Designing a minibinder for a periplasmic divalent cation tolerance protein

A histidine, flanked by leucines and an alanine on one helix, marks the middle of this site on the periplasmic divalent cation tolerance protein of Myceligenerans xiligouense. An 86-residue minibinder covers it with a sheet and a helix. All structures here are computer models, and every effect on binding is predicted from them rather than measured.

Target: MEGRADPGLVQVTSMFDDEAAALELAEGAVQARLAASAQVEGPITSVYRLEGEIHREREWRLVLKTRPALVDHLVLHVRALHTCDVPEIIVTPIVGAGIEYAAWATGGHDEPTRRTARSPGALS

Starting binder: MSEEEGLRVVSKERDLEDGSSEYAEFSARKKGNRIELTQRFRTADGEEEEVVYTLKVKEDEEEADELYERRVEKLERVVEEWAEEQ

A model of the two together, with the target as the first chain:
């Protein structure tokens, strides 16, 4: 209902075989203001073919939200700090977001509004 | 200052089609069994930041030297590729 046609946000995801590595990249991206927020989810099971064999691996997914202007530098951050030489990095458009969240994520996290000064999550 | 502290810097500036430019830099320093990485950047609209990361290395110093060299080569490659993307 309330989704915006263009919230000014994109999502970047990458996969890790180590939860701590994903968390470190997540924190660095947020500290660098390259991402408004980051989530690490997992463990999940990845299935893929490599060199003729089917692999089943436990992985963690890093999910980052940012503005289009920052996405290339965010991807560079992930590529540079990832332990894999050729990491999976996918950029996905965000077609809608709640108005207050989108305002916070695109600029409000640097200049908090007078409505709520903390992140929109439950963590303080 | 000693080059044997292992400080290496990789940076590039790239021009965009609209006439603006961007800057990306990584530096890497080996400090004993740790590798300290610093990222600096400037976006086309002028946002600048610097972030420092620490990579802990295993106790084997030979592995630390190999990891450091691989990391620097990776940084060079990713920054070069970024600079050539349009």
């Amino acid at each position: 209902m309330e989704g915006r046609a263009d919230p000014g946000l994109v999502q970047v995801t990458s996969m890790f075989d180590d939860e701590a590595a994903a968390l470190e990249l997540a924190e660095g991206a947020v500290q660098a203001r390259l991402a408004a927020s980051a989530q690490v989810e997992g463990p999940i099971t990845s299935v893929y073919r490599l060199e003729g064999e089917i692999h089943r691996e436990r992985e963690w997914r890093l999910v980052l939200k940012t503005r289009p202007a920052l996405v290339d530098h965010l991807v560079l951050h992930v590529r540079a700090l990832h332990t894999c030489d050729v990491p999976e990095i996918i950029v996905t458009p965000i077609v809608g977001a709640g108005i207050e969240y989108a305002a916070w994520a695109t600029g409000g996290h640097d200049e908090p509004t007078r409505r709520t000064a903390r992140s929109p999550g439950a963590l303080s | 200052m000693s080059e044997e502290e292992g400080l290496r810097v990789v940076s590039k500036e790239r021009d965009l089609e609209d006439g603006s430019s961007e800057y990306a830099e990584f530096s890497a320093r080996k400090k004993g069994n740790r590798i300290e990485l610093t990222q600096r950047f400037r976006t086309a609209d002028g946002e600048e930041e610097e972030v420092v990361y620490t990579l802990k290395v295993k106790e084997d110093e030979e592995e630390a030297d190999e990891l450091y060299e691989r990391r620097v080569e990776k940084l060079e490659r990713v920054v070069e590729e970024w600079a050539e993307e349009q």

Each trial makes substitutions in the running best, which is initially the starting binder.

1. Problem: Binder Tyr53 hydrogen-bonds to target His77 and packs against Gly28 and Leu81; binder Leu75 touches target Ala80. Does Tyr53→His with Leu75→Phe improve predicted binding? Solution: No, it is neither better nor worse. The histidine loses target His77 and Gly28 but gains Glu24, while the phenylalanine adds target Leu81, perhaps compensating. Neither is kept.

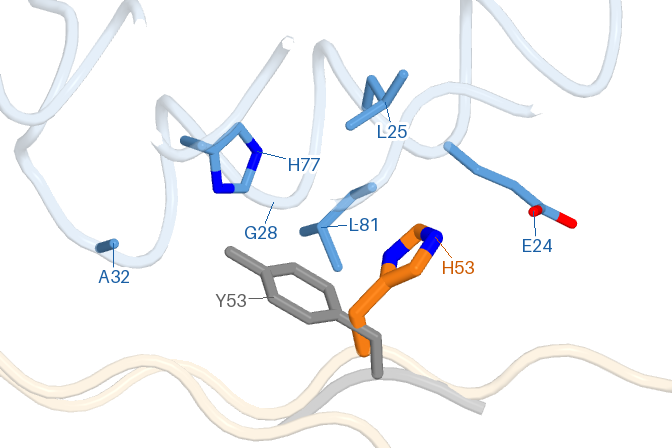
Tyr53→His near target Glu24, Gly28, His77 and Leu81, with the old side chain gray, the new one orange and target residues blue. Dashes in these pictures mark polar contacts in a single prediction; the text goes by what most predictions agree on, which may be fewer bonds.

2. Problem: Binder Gln39 hydrogen-bonds to target His77, and binder Leu75 rests on target Ala80. Would Gln39→Lys with Leu75→Thr leave binding unaffected? Solution: No, predicted binding drops, and the pair is discarded. The complex cannot be modelled reliably. Burying a charge or shrinking a nonpolar contact could be responsible.

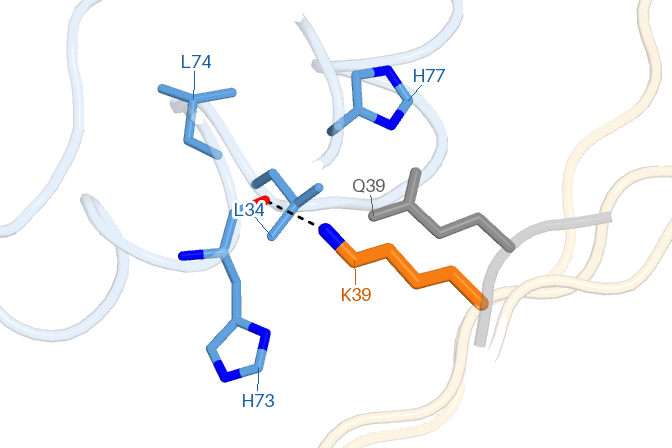
Gln39→Lys near target Leu34, His73 and His77.

3. Problem: Binder Thr54 grazes target Glu24. Suppose Thr54→Tyr is swapped in: is that an upgrade? Solution: No, the prediction is more of a wash, so threonine stays. The ring finds no lasting target contact, which probably makes its bulk irrelevant.

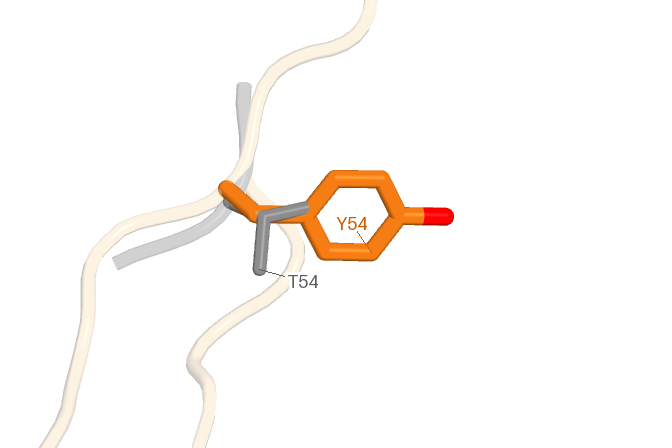
Thr54→Tyr, with the old binder laid onto the new pose and no target residue close enough to draw.

4. Problem: Binder Thr43 brushes target Ala69, Leu70 and His73; binder Lys74 hydrogen-bonds to the target backbone at Arg79, His82 and Cys84. Is Thr43→Asn with Lys74→Tyr an improvement? Solution: No, a predicted regression, and both are dropped. No dependable pose emerges. Lysine's amine suits the exposed carbonyls at a helix end, so its loss is a plausible cause, though Asn43 may contribute.

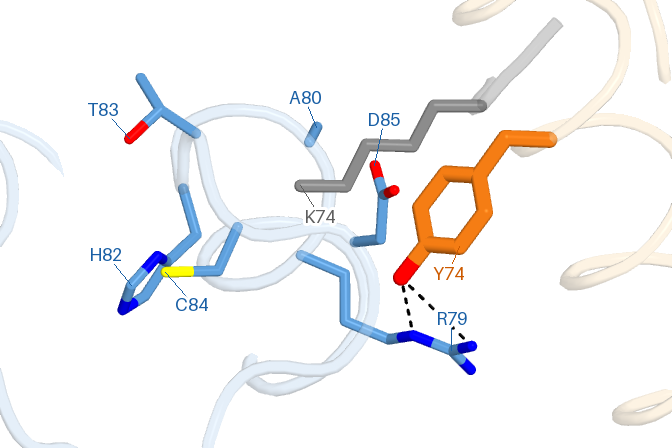
Lys74→Tyr near target Arg79, His82 and Cys84.

5. Problem: Binder Ala24 barely reaches target His73 and Leu76, and binder Leu55 skims target Glu24. Is binding unaffected by Ala24→Asp with Leu55→Asp? Solution: Yes, essentially unaffected in the model, and the running best stands. Asp24 hydrogen-bonds to target His73, but Asp55 puts its negative charge beside target Glu24. The effects may cancel.

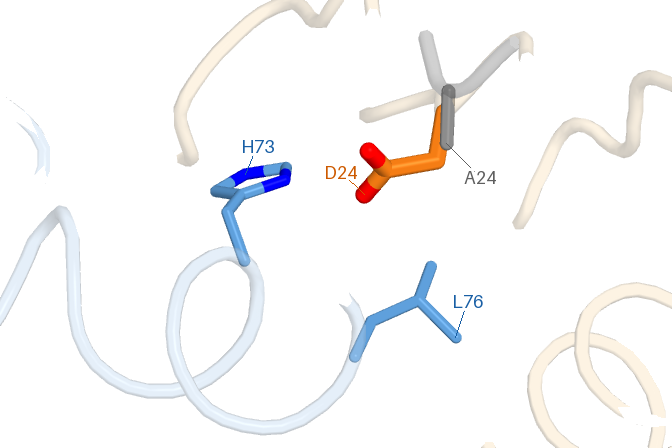
Ala24→Asp near target His73 and Leu76.

6. Problem: Binder Phe26 covers target Leu76 and Ala80, while binder Gln39 bonds to target His77. Would Phe26→Ala with Gln39→Leu be an upgrade? Solution: No, predicted binding is about level, and neither is adopted. The pose shifts and Ala26 loses touch, but Leu39 packs against target His77, Ala80 and Leu81. One nonpolar contact may be standing in for another.

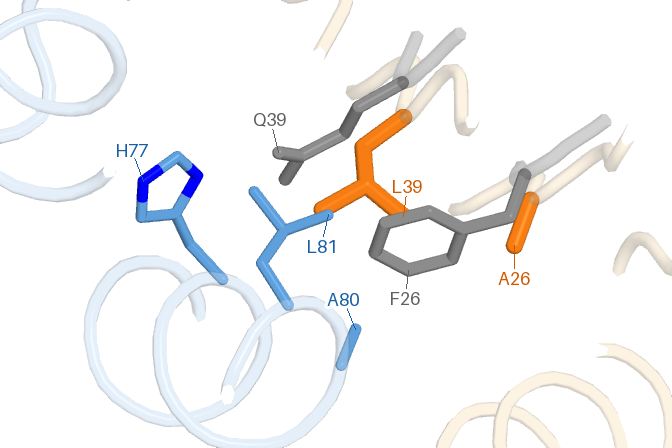
Gln39→Leu and Phe26→Ala near target His77, Ala80 and Leu81, with the old binder laid onto the new pose.

7. Problem: Val78, on the binder's helix, touches target Leu76, Arg79 and Ala80. Does Val78→Leu improve binding? Solution: Yes, a predicted improvement, giving a new running best. Leucine keeps only target Arg79 and Ala80, while elsewhere binder Phe41 and Leu55 reach target Leu70 and Leu81, and binder Tyr53 loses target His77. Leucine generally suits a helix better than valine and may seat the binder more comfortably.

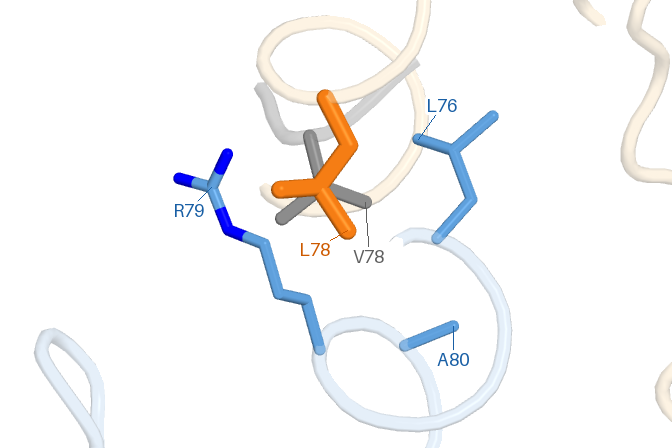
Val78→Leu near target Leu76, Arg79 and Ala80.

8. Problem: Binder Ala24 lies just short of target His73 and Leu76, and binder Asp45 forms a loop salt bridge with target Arg67. Would Ala24→Val with Asp45→Glu leave binding unaffected? Solution: No, computed binding falls, so both are rejected. Val24 packs against target Leu76, but Glu45 loses the salt bridge despite keeping the charge. Either that loss or crowding by valine could be to blame.

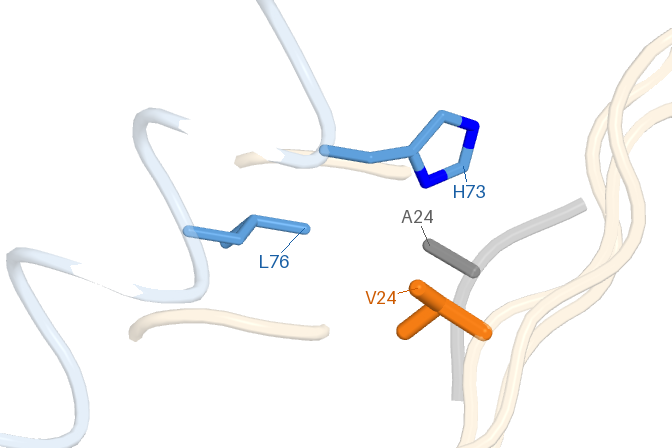
Ala24→Val near target His73 and Leu76.

9. Problem: Binder Ala24 only grazes target His73 and Leu76; binder Ala44, in a loop, has no steady partner. Suppose Ala24→Val comes with Ala44→Pro: is that an upgrade? Solution: No, a large predicted downgrade, and neither stays. Val24 meets target Leu76 and Pro44 meets target Ala69, yet binder Glu47 loses its salt bridge to target Arg67. Proline may distort the loop, although valine is also suspect.

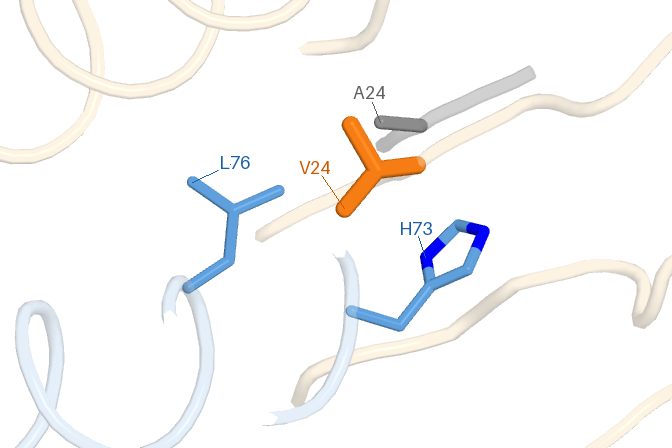
Ala24→Val beside target His73 and Leu76.

10. Problem: Binder Gln39 hydrogen-bonds to target His77 and the His73 backbone; binder Glu49 hardly touches target Ala32 and Arg33. Is Gln39→Met with Glu49→Arg an improvement? Solution: Yes, predicted binding improves, and both enter the running best. Met39 packs against target His77, Ala80 and Leu81. Arg49 lies along target Arg33, Leu34 and Leu70 and hydrogen-bonds to the Ala32 and Arg33 backbone. These contacts apparently outweigh repulsion from target Arg33 and Arg67, but the credit cannot be divided between the substitutions.

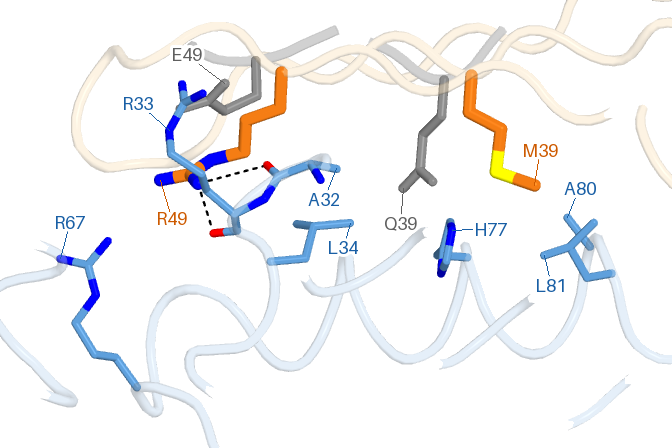
Glu49→Arg and Gln39→Met near target Ala32, Arg33, Leu34, Arg67, His77, Ala80 and Leu81.

11. Problem: Binder Thr54 still skims target Glu24. Would Thr54→Lys leave binding unaffected? Solution: Yes, the prediction is essentially unchanged, and threonine remains. Lysine also barely reaches target Glu24, so the opposite charges seem too far apart to help.

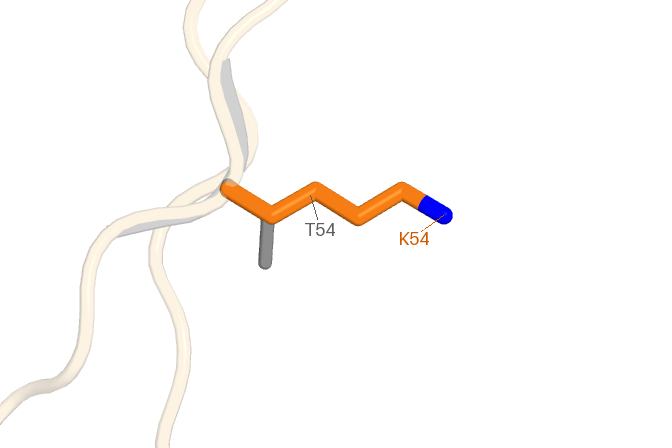
Thr54→Lys, with no target residue close enough to draw.

12. Problem: Binder Ala28 has no stable target contact, and binder Glu50 brushes target Ala32. Would Ala28→Val with Glu50→Tyr be an upgrade? Solution: Yes, a predicted upgrade, and this becomes the running best. Neither gains a contact, so direct packing does not explain it. Both new residues favor strands and may steady the sheet, where binder Phe41 now reaches target Leu76 and binder Arg49 packs against target Ala32.

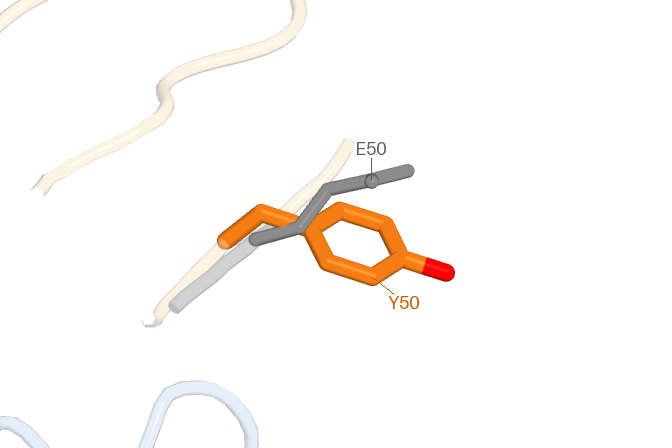
Glu50→Tyr, with no target residue near enough to show.

13. Problem: Binder Thr54 grazes target Glu24 in this running best too. Does Thr54→Lys improve binding here? Solution: No, modelled binding is neither better nor worse, and it is not kept. Lysine again stays at the fringe, suggesting this position has little to offer the target.

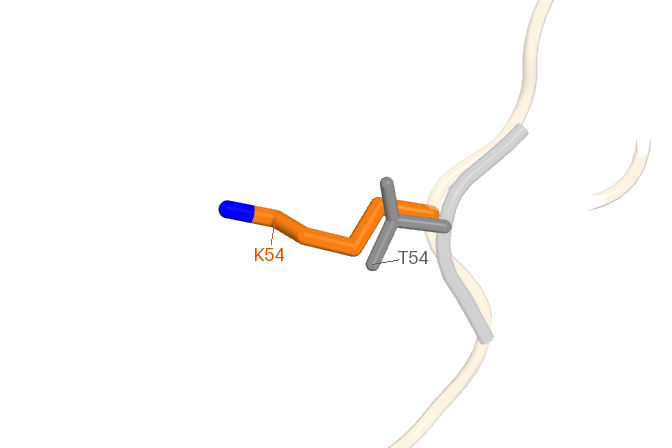
Thr54→Lys, with no target residue within drawing distance.

14. Problem: Binder Trp82 spans target Asp72, His73 and Leu76, and binder Ala24 barely meets the latter two. Is binding unaffected by Ala24→Val with Trp82→Phe? Solution: No, it is predicted to drop, and both are set aside. Val24 touches target Leu76, while the smaller ring of Phe82 loses target Asp72. Reduced coverage may matter, but Val24 has now appeared in three losing pairs, though never alone.

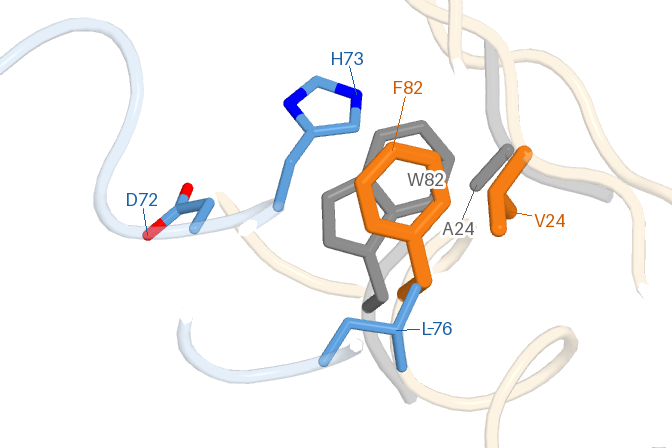
Trp82→Phe and Ala24→Val near target Asp72, His73 and Leu76.

15. Problem: Binder Leu16 and Glu17, where the first strand enters a loop, make no lasting target contact. Suppose Leu16→Arg and Glu17→Pro go in: is that an upgrade? Solution: No, a wash in the prediction, so the running best holds. Neither new residue engages the target, which probably explains the tolerance.

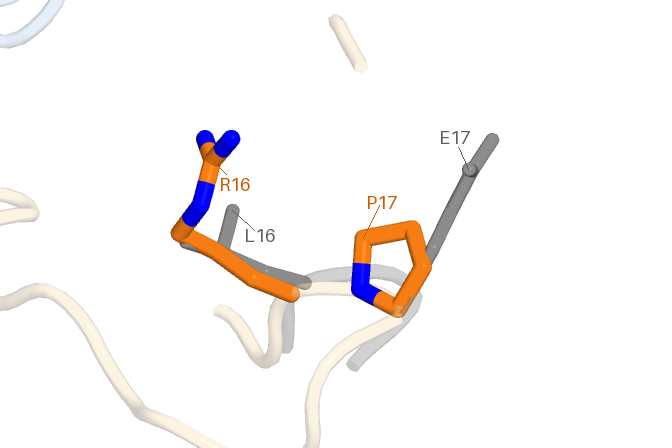
Leu16→Arg and Glu17→Pro, with no target residue close enough to draw.

16. Problem: Binder Arg49 packs against target Ala32, Arg33, Leu34 and Leu70, bonds to the Arg33 backbone and pairs with Asp110. Binder Trp82 covers target Asp72, His73 and Leu76. Does Arg49→Trp with Trp82→Thr improve binding? Solution: No, a large predicted regression, and both are discarded. The model settles on no trustworthy pose. Tryptophan cannot reproduce arginine's salt bridge and threonine covers far less than tryptophan, so two anchors probably suffer together.

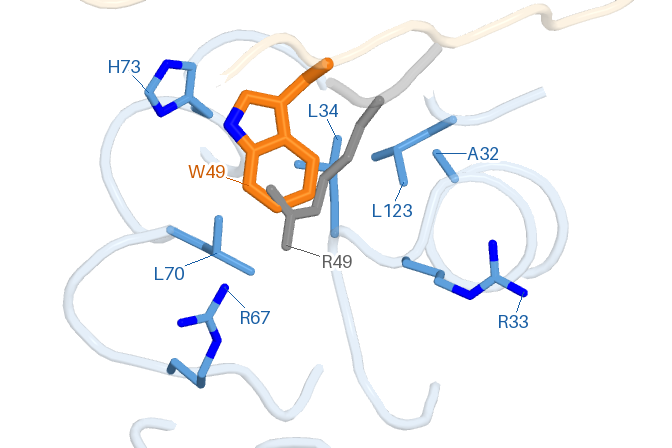
Arg49→Trp near target Ala32, Arg33, Leu34, Arg67 and Leu70.

17. Problem: Binder Phe41 packs against target Leu34, His73, Leu76 and His77; binder Leu78 against target Arg79 and Ala80. Would Phe41→Leu with Leu78→Ile leave binding unaffected? Solution: No, predicted binding drops sharply, and neither is kept. Leu41 loses target Leu76 and His77, while Ile78 picks up Leu76, as valine did. Losing the central ring and restoring a beta-branched residue to the helix may both hurt.

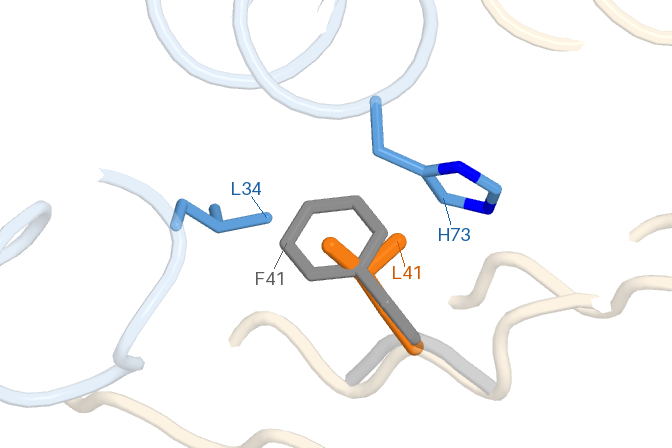
Phe41→Leu near target Leu34 and His73, with the old binder laid onto the new pose.

The overall best comes from trial 12 and carries Ala28→Val, Gln39→Met, Glu49→Arg, Glu50→Tyr and Val78→Leu. It is predicted to bind far better than the start, with a confidently modelled interface.

Final binder: MSEEEGLRVVSKERDLEDGSSEYAEFSVRKKGNRIELTMRFRTADGEERYVVYTLKVKEDEEEADELYERRVEKLERLVEEWAEEQ

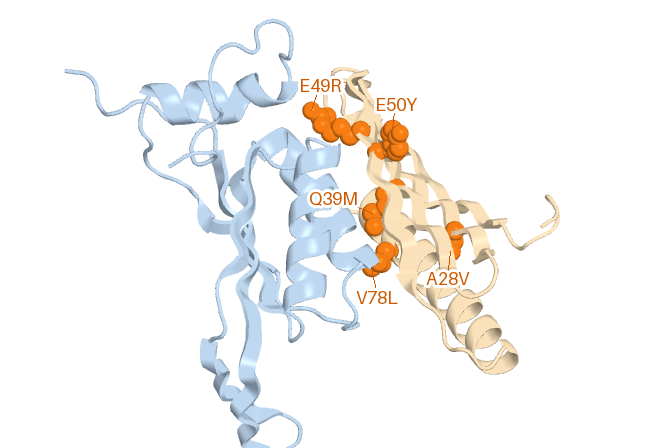
The whole final complex, with the target pale blue, the binder pale orange and side chains that differ from the start as orange spheres.

What does this target want? The predictions favor broad nonpolar coverage of its helix face at His73, Leu76, His77, Ala80 and Leu81. The binder supplies this with aromatic Phe41 and Trp82, flexible Met39 and helical Leu78, supported by Phe26 and Tyr53. At the edges, they favor long side chains that hydrogen-bond to the target's backbone: binder Arg49 at target Arg33, and binder Lys74 at target Arg79 and His82. Strand-friendly residues at binder positions 28 and 50 may help indirectly, while the substitutions tried at 16, 17 and 54 make little difference.

The predictions argue against shrinking the binder's rings at 41 and 82, replacing Arg49 or Lys74 with aromatics, and introducing Lys39, Val24, Pro44, Glu45 or Thr75. Each warning rests on paired substitutions; only the preference for leucine over valine at 78 is isolated as a predicted gain.